The target was a bacterial [ribosomal protein bS18]-alanine N-acetyltransferase. Its binding site spanned strands, helices and loops, mixing aromatic and aliphatic surfaces with charged side chains and exposed backbone.

Target sequence: MRFRSAITDDIDRIYEIEKRVFNDSWSYNSISEELNGEKYSNIYVVENKITIIGYIFIRKIFNESHIVNFAIDIPFQHQGYGKFLLQKALENFNSNTNVFLEVKEANLPAIKLYSDLGFVEINRKDCYYSDGSNAIFMLKKQNKYGLV

Starting design, a 90-residue minibinder: MTEKEREYMAEVREILREIARVSLLAGSPFAGFVQFLADMPDEELLKVVRAMSPEEREKMLRDLRKLAERMARRAREDPGNGKSYPRQAV

Backbone model:
Amino acid sequence: MRFRSAITDDIDRIYEIEKRVFNDSWSYNSISEELNGEKYSNIYVVENKITIIGYIFIRKIFNESHIVNFAIDIPFQHQGYGKFLLQKALENFNSNTNVFLEVKEANLPAIKLYSDLGFVEINRKDCYYSDGSNAIFMLKKQNKYGLV
Amino acid sequence: MTEKEREYMAEVREILREIARVSLLAGSPFAGFVQFLADMPDEELLKVVRAMSPEEREKMLRDLRKLAERMARRAREDPGNGKSYPRQAV
């Protein structure tokens, strides 16, 4: 398994995975814009010898990072590749970076993964998603965000 | 807190609130995160500001203004269509 930054040529494969794993998938345009975004947008992939099997979309402002999209292709789920990708992405950001995310309250597998990696719940929002689902806001403090 | 720091923080919050507003109109997943940053207590935002050099602070304002313009353009061209909510499937 290899970890790397996404490139423009990856968009079709990323979109293919997006459509397979999500009922309310991002549009091709949204993925394209994120891939071609300013330096605030960082997209990483995990790949085997054949193809990309997962991706994570992260935005950064100040020393605050935001996980906005995170997927492993269906045949590779539940095999530790999500954990590998998230750990590698977090290592790629400086140890002083805090990491923020929203996750559906009912997405217990994702919440457990985040909790196992040191994310803690900091807030909840009722009816946050268009389907009426509640969100949990989670934060991981890295090797401390602080004044120098 | 110095007056320069207060003025800088106020300018940053203004830009972040604009980004949050236009991101919401554009259906971008960025709105929640940017609103979280804009609502950060003065104590916490001051820590972030003090961790940056004067050059880094100026670059951040320029970069935030570019982001605001990009989100405003997206909102005009594709208002609320194709919403992009934060997702996980692992």

None of these binders was made or assayed; all structures and outcomes were computed. Each candidate carried one binder edit, applied to the best design so far.

## Candidate 1: Ser84

Serine 84 to proline gave no predicted change from the starting design and was not kept. Serine had touched target Trp26 and hydrogen-bonded to target Ser30. Proline lost that bond but lay against target Asp24, Ser25 and Trp26, perhaps an even trade.

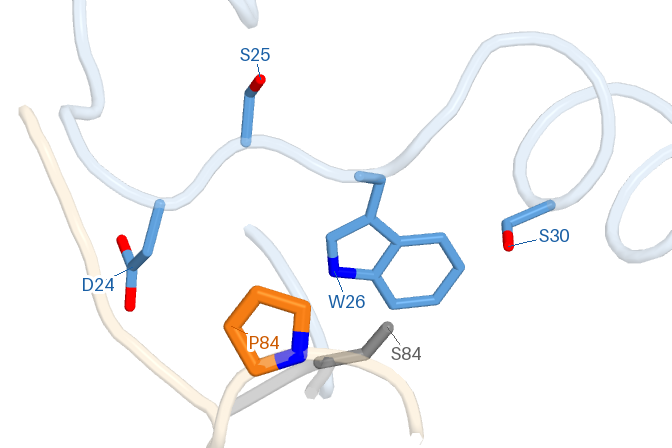
Serine 84 (gray) to proline (orange), with target Asp24, Ser25, Trp26 and Ser30 in blue. Here and below, any dashes link polar atoms that lie close in one sampled model; the description keeps to bonds found in a majority of the models.

## Candidate 2: Leu46

With leucine 46 to methionine, the binder was predicted to grip about as tightly as before. Neither side chain at this helix 3 position made lasting contact with the target, and leucine stayed.

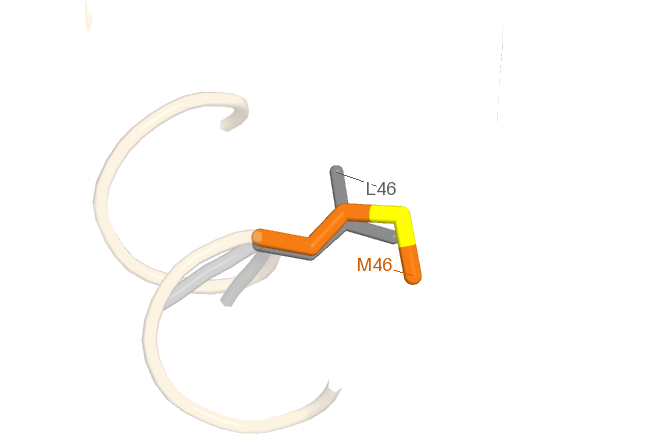
Leucine 46 to methionine, with no target residue near enough to draw.

## Candidate 3: Leu16

The leucine 16 to valine variant was a worse predicted binder. Leucine, in helix 1, had only grazed target Phe62. The variant could not be placed reliably, so contacts did not explain the result.

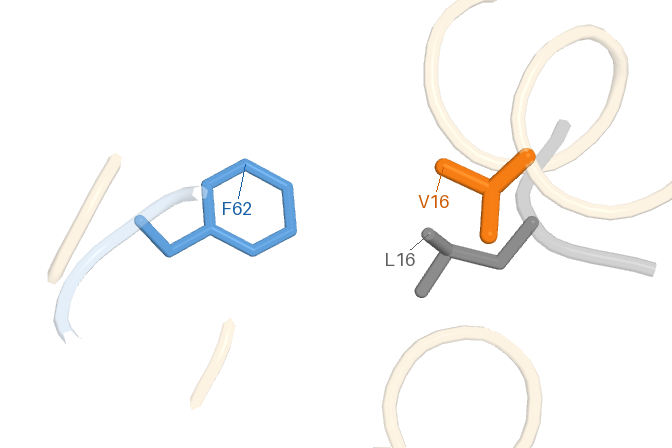
Leucine 16 to valine, with target Phe62.

## Candidate 4: Met60

Relative to the starting design, methionine 60 to glutamate was predicted to bind far better and was carried forward. Methionine, in helix 4, had rested on target Phe62. Glutamate kept that contact, formed a salt bridge with target Lys39, and both touched and hydrogen-bonded to target Tyr40. Its carboxylate probably suited this polar rim of a hydrophobic patch.

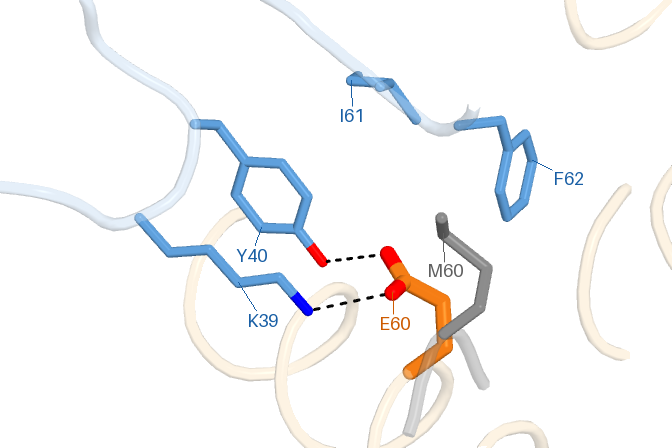
Methionine 60 to glutamate, with target Lys39, Tyr40, Ile61 and Phe62.

## Candidate 5: Ser84

Modelling placed serine 84 to proline, now alongside binder Glu60, far above the best design so far, and it was kept. Here serine had touched only target Trp26. Proline instead met target Tyr128 and formed a backbone hydrogen bond with target Ser130. Its rigid ring may have steadied the loop in a new position. Unlike in candidate 1, there was no bond to target Ser30 to lose, which may partly explain the difference.

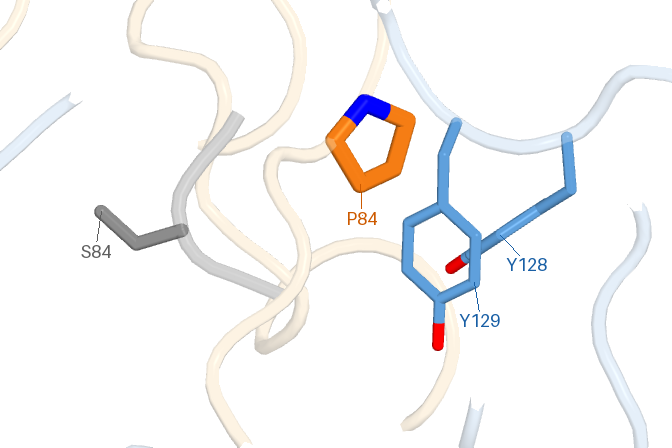
Serine 84 to proline, with target Tyr128 and Tyr129 and the old binder overlaid on the new pose.

## Candidate 6: Leu16

Leucine 16 to phenylalanine was a large predicted regression. The ring pressed against target Ile61 and Phe62, which leucine had only brushed, while binder Arg73 lost its salt bridge to target Glu33. Since valine also fared worse, leucine's shape may have mattered for seating the helices.

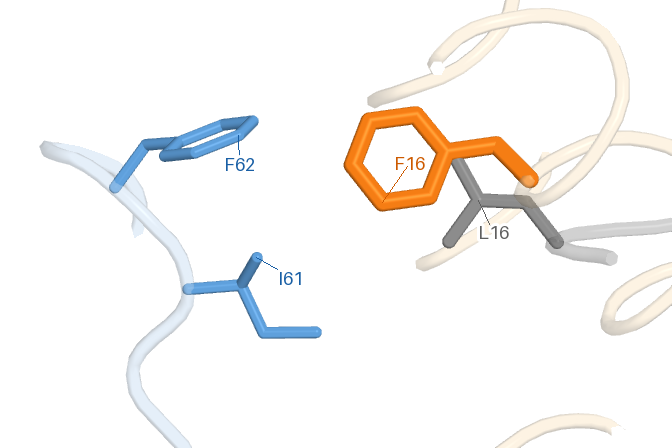
Leucine 16 to phenylalanine, with target Ile61 and Phe62.

## Candidate 7: Arg73

After arginine 73 to lysine, the modelled grip was far looser. Arginine, in helix 4, had formed a salt bridge with target Glu33, whereas lysine found no stable partner. Positive charge alone apparently could not replace arginine's reach and broad guanidinium group.

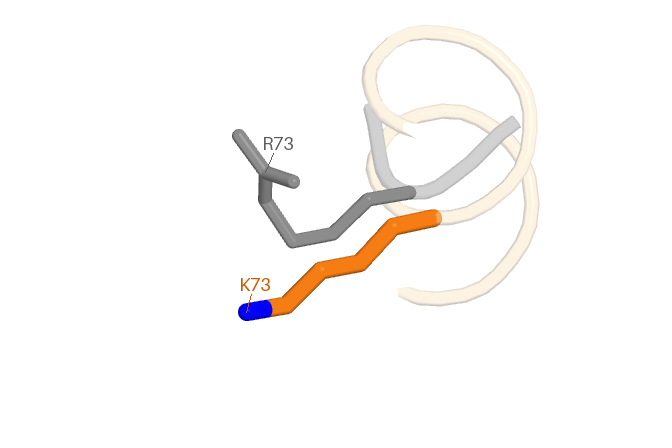
Arginine 73 to lysine, with the old binder overlaid on the new pose and no target residue near enough to draw.

## Candidate 8: Arg73

The arginine 73 to phenylalanine variant was a far worse predicted binder. The uncharged ring also gave up target Glu33 without a replacement contact, supporting the inference that this salt bridge mattered.

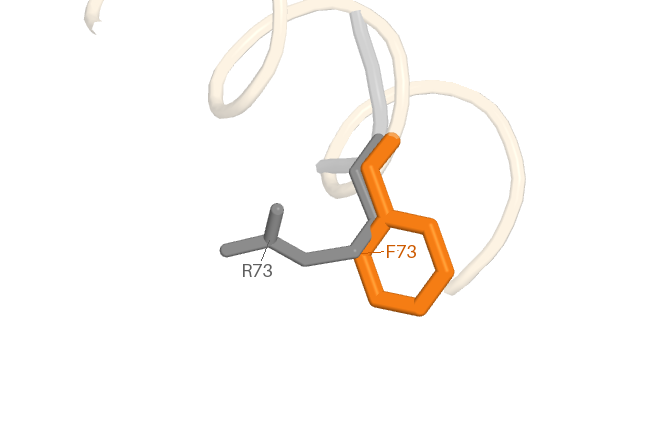
Arginine 73 to phenylalanine, with the old binder overlaid on the new pose and no target residue near enough to draw.

## Candidate 9: Val90

Against the best design so far, valine 90 to threonine was expected to bind far worse. The terminal valine had nestled among target Phe70, Ile72 and Ala110. Threonine kept the backbone hydrogen bond to target His78 but exchanged those contacts for target Gly82. Although the two are similar in size, a hydroxyl probably suited this nonpolar pocket poorly.

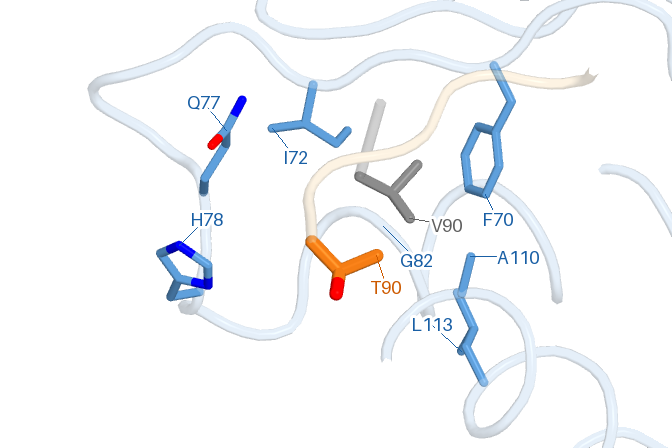
Valine 90 to threonine, with target residues including Phe70, Ile72, His78, Gly82 and Ala110.

## Candidate 10: Asp63

The prediction put aspartate 63 to asparagine far below the best design so far. The neutral amide, in helix 4, stayed against target Tyr40 and gained a backbone hydrogen bond there, but lost the salt bridge to target Lys39. Binder Glu60 also lost its hydrogen bond to target Tyr40, possibly compounding the cost.

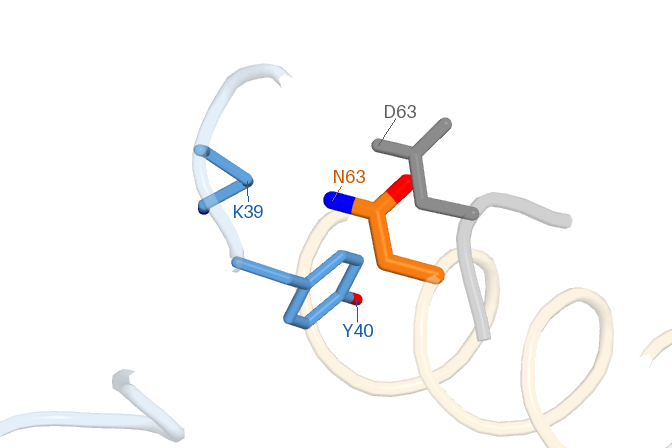
Aspartate 63 to asparagine, with target Lys39 and Tyr40.

## Candidate 11: Val48

Valine 48 to leucine brought a large drop in predicted binding. This helix 3 side chain moved from target Phe62 to target Glu64, and binder Glu60 and Leu64 each lost an interaction with target Tyr40. The extra bulk may have shifted the helices on the target.

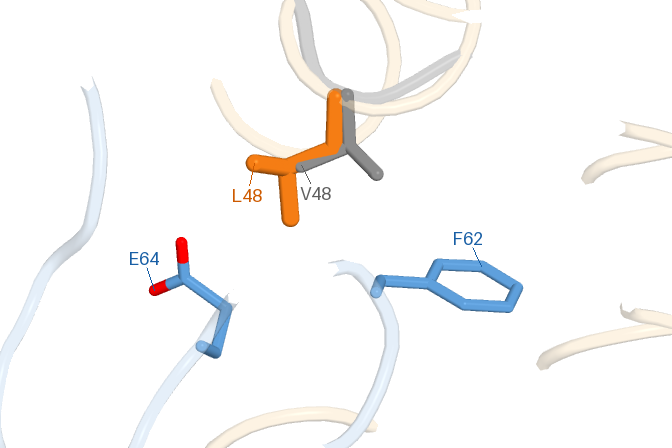
Valine 48 to leucine, with target Phe62 and Glu64 and the old binder overlaid on the new pose.

## Candidate 12: Tyr85

With tyrosine 85 to lysine, the binder was predicted to hold far more loosely. Tyrosine had lain against target Asp24 and Ser130. Lysine instead touched target Tyr128 and Tyr129, hydrogen-bonding to the former's backbone. The ring may have anchored the binder's tail by spanning two target loops.

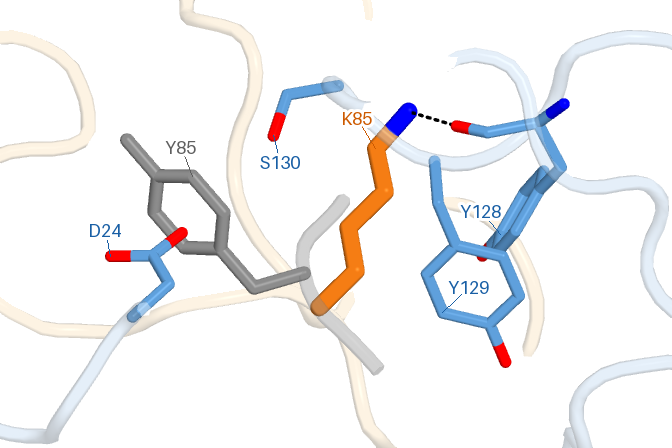
Tyrosine 85 to lysine, with target Asp24, Tyr128, Tyr129 and Ser130.

## Candidate 13: Leu64

The leucine 64 to alanine variant was computed to be a worse binder. Leucine, in helix 4, had leaned on target Tyr40 and made a backbone hydrogen bond to it. Alanine lost both and met target Ile61 and Phe62, suggesting that the helix settled differently around the smaller side chain.

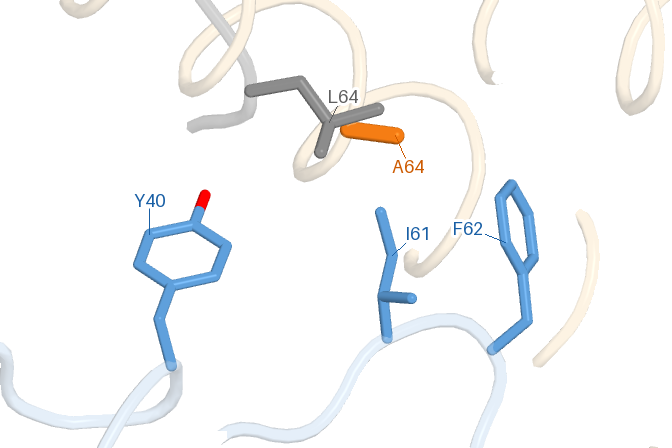
Leucine 64 to alanine, with target Tyr40, Ile61 and Phe62.

## Candidate 14: Asp63

Relative to the best design so far, aspartate 63 to alanine was predicted to bind worse. Alanine still touched target Tyr40 but could not pair with target Lys39. Binder Lys59 no longer sat near that like charge, but this apparently did not compensate. Both neutral replacements thus pointed to the value of an acid here.

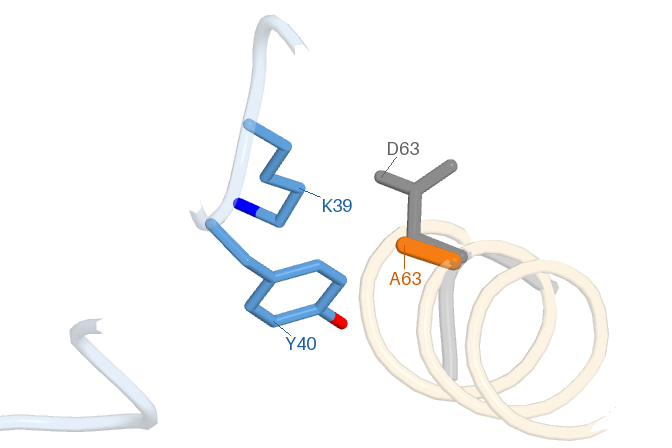
Aspartate 63 to alanine, with target Lys39 and Tyr40.

## Candidate 15: Lys83

Modelling ranked lysine 83 to phenylalanine far below the best design so far. Lysine had hydrogen-bonded to the backbone of target Cys127 and lain along target Tyr129 and Ser130. Phenylalanine met target Arg59 instead, while binder Arg73 and Arg74 lost their salt bridges to target Glu33, suggesting a disturbance beyond the loop.

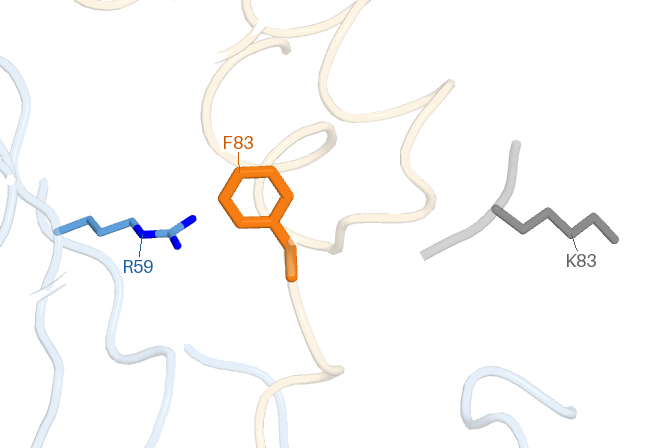
Lysine 83 to phenylalanine, with target Arg59 and the old binder overlaid on the new pose.

## Candidate 16: Leu37

Leucine 37 to isoleucine was a predicted regression. This helix 2 position kept target Ile61 and Glu64 and added target Phe62, so local contacts did not explain the decline. Elsewhere, binder Pro29 parted from target Glu102, as in most of the weaker candidates.

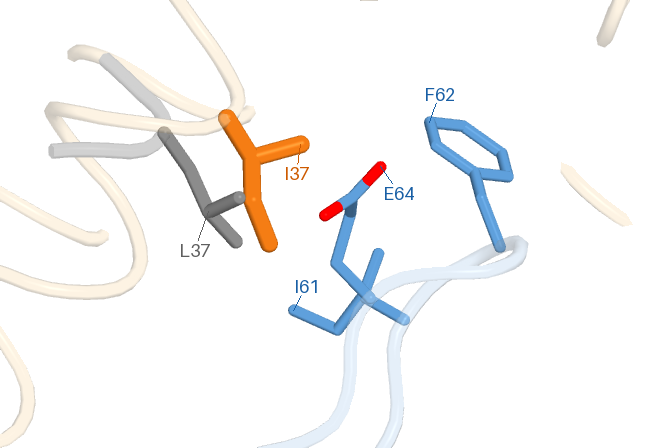
Leucine 37 to isoleucine, with target Ile61, Phe62 and Glu64.

## Candidate 17: Asp78

After aspartate 78 to histidine, the binder was predicted to grip more tightly, and the edit was kept. The loop aspartate had hydrogen-bonded to target Ser27 and Ser30, whereas histidine simply rested on Ser27. The benefit may have been indirect: binder Glu77 no longer sat near the like charge of target Glu33, and binder Phe30 gained contact with target Ile61.

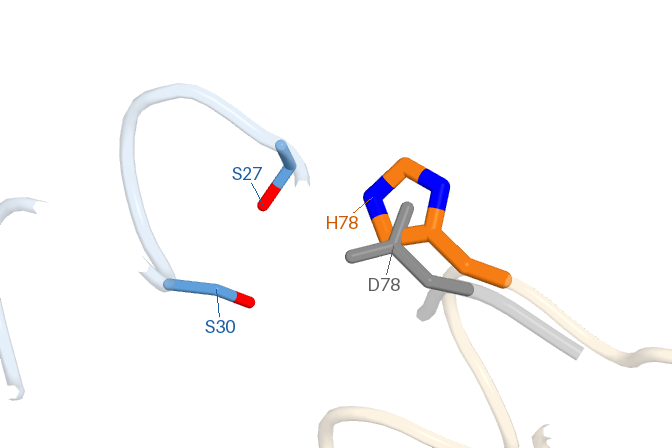
Aspartate 78 to histidine, with target Ser27 and Ser30.

## The resulting design

The best design overall combined methionine 60 to glutamate, serine 84 to proline and aspartate 78 to histidine. It was predicted to bind far better than the start, with a confidently modelled interface.

Final sequence: MTEKEREYMAEVREILREIARVSLLAGSPFAGFVQFLADMPDEELLKVVRAMSPEEREKELRDLRKLAERMARRAREHPGNGKPYPRQAV

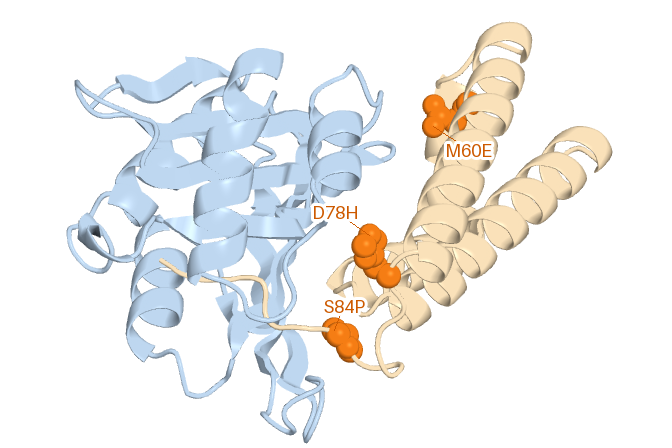
The final complex, with the target pale blue, the binder pale orange and the changed side chains as orange spheres.

## What this target wants

In binder helix 4, the predictions favored complementary charges: Glu60 and Asp63 facing target Lys39, and Arg73 facing target Glu33. They also favored closely fitting aliphatic side chains at binder Leu16, Leu37, Val48 and Leu64, around target Tyr40, Ile61 and Phe62. Binder Phe30, Phe33 and Phe36 covered the target's strands but were never varied.

In the binder's tail, the predictions favored His78, Lys83, a rigid Pro84 alongside Glu60, an aromatic Tyr85 and a nonpolar Val90. The unvaried binder residues Arg87, Gln88 and Ala89 supplied hydrogen bonds to the target's backbone. The modelling argued against removing the helix 4 salt bridges, making the terminal side chain polar, or reshaping the aliphatic packing, even through apparently conservative edits.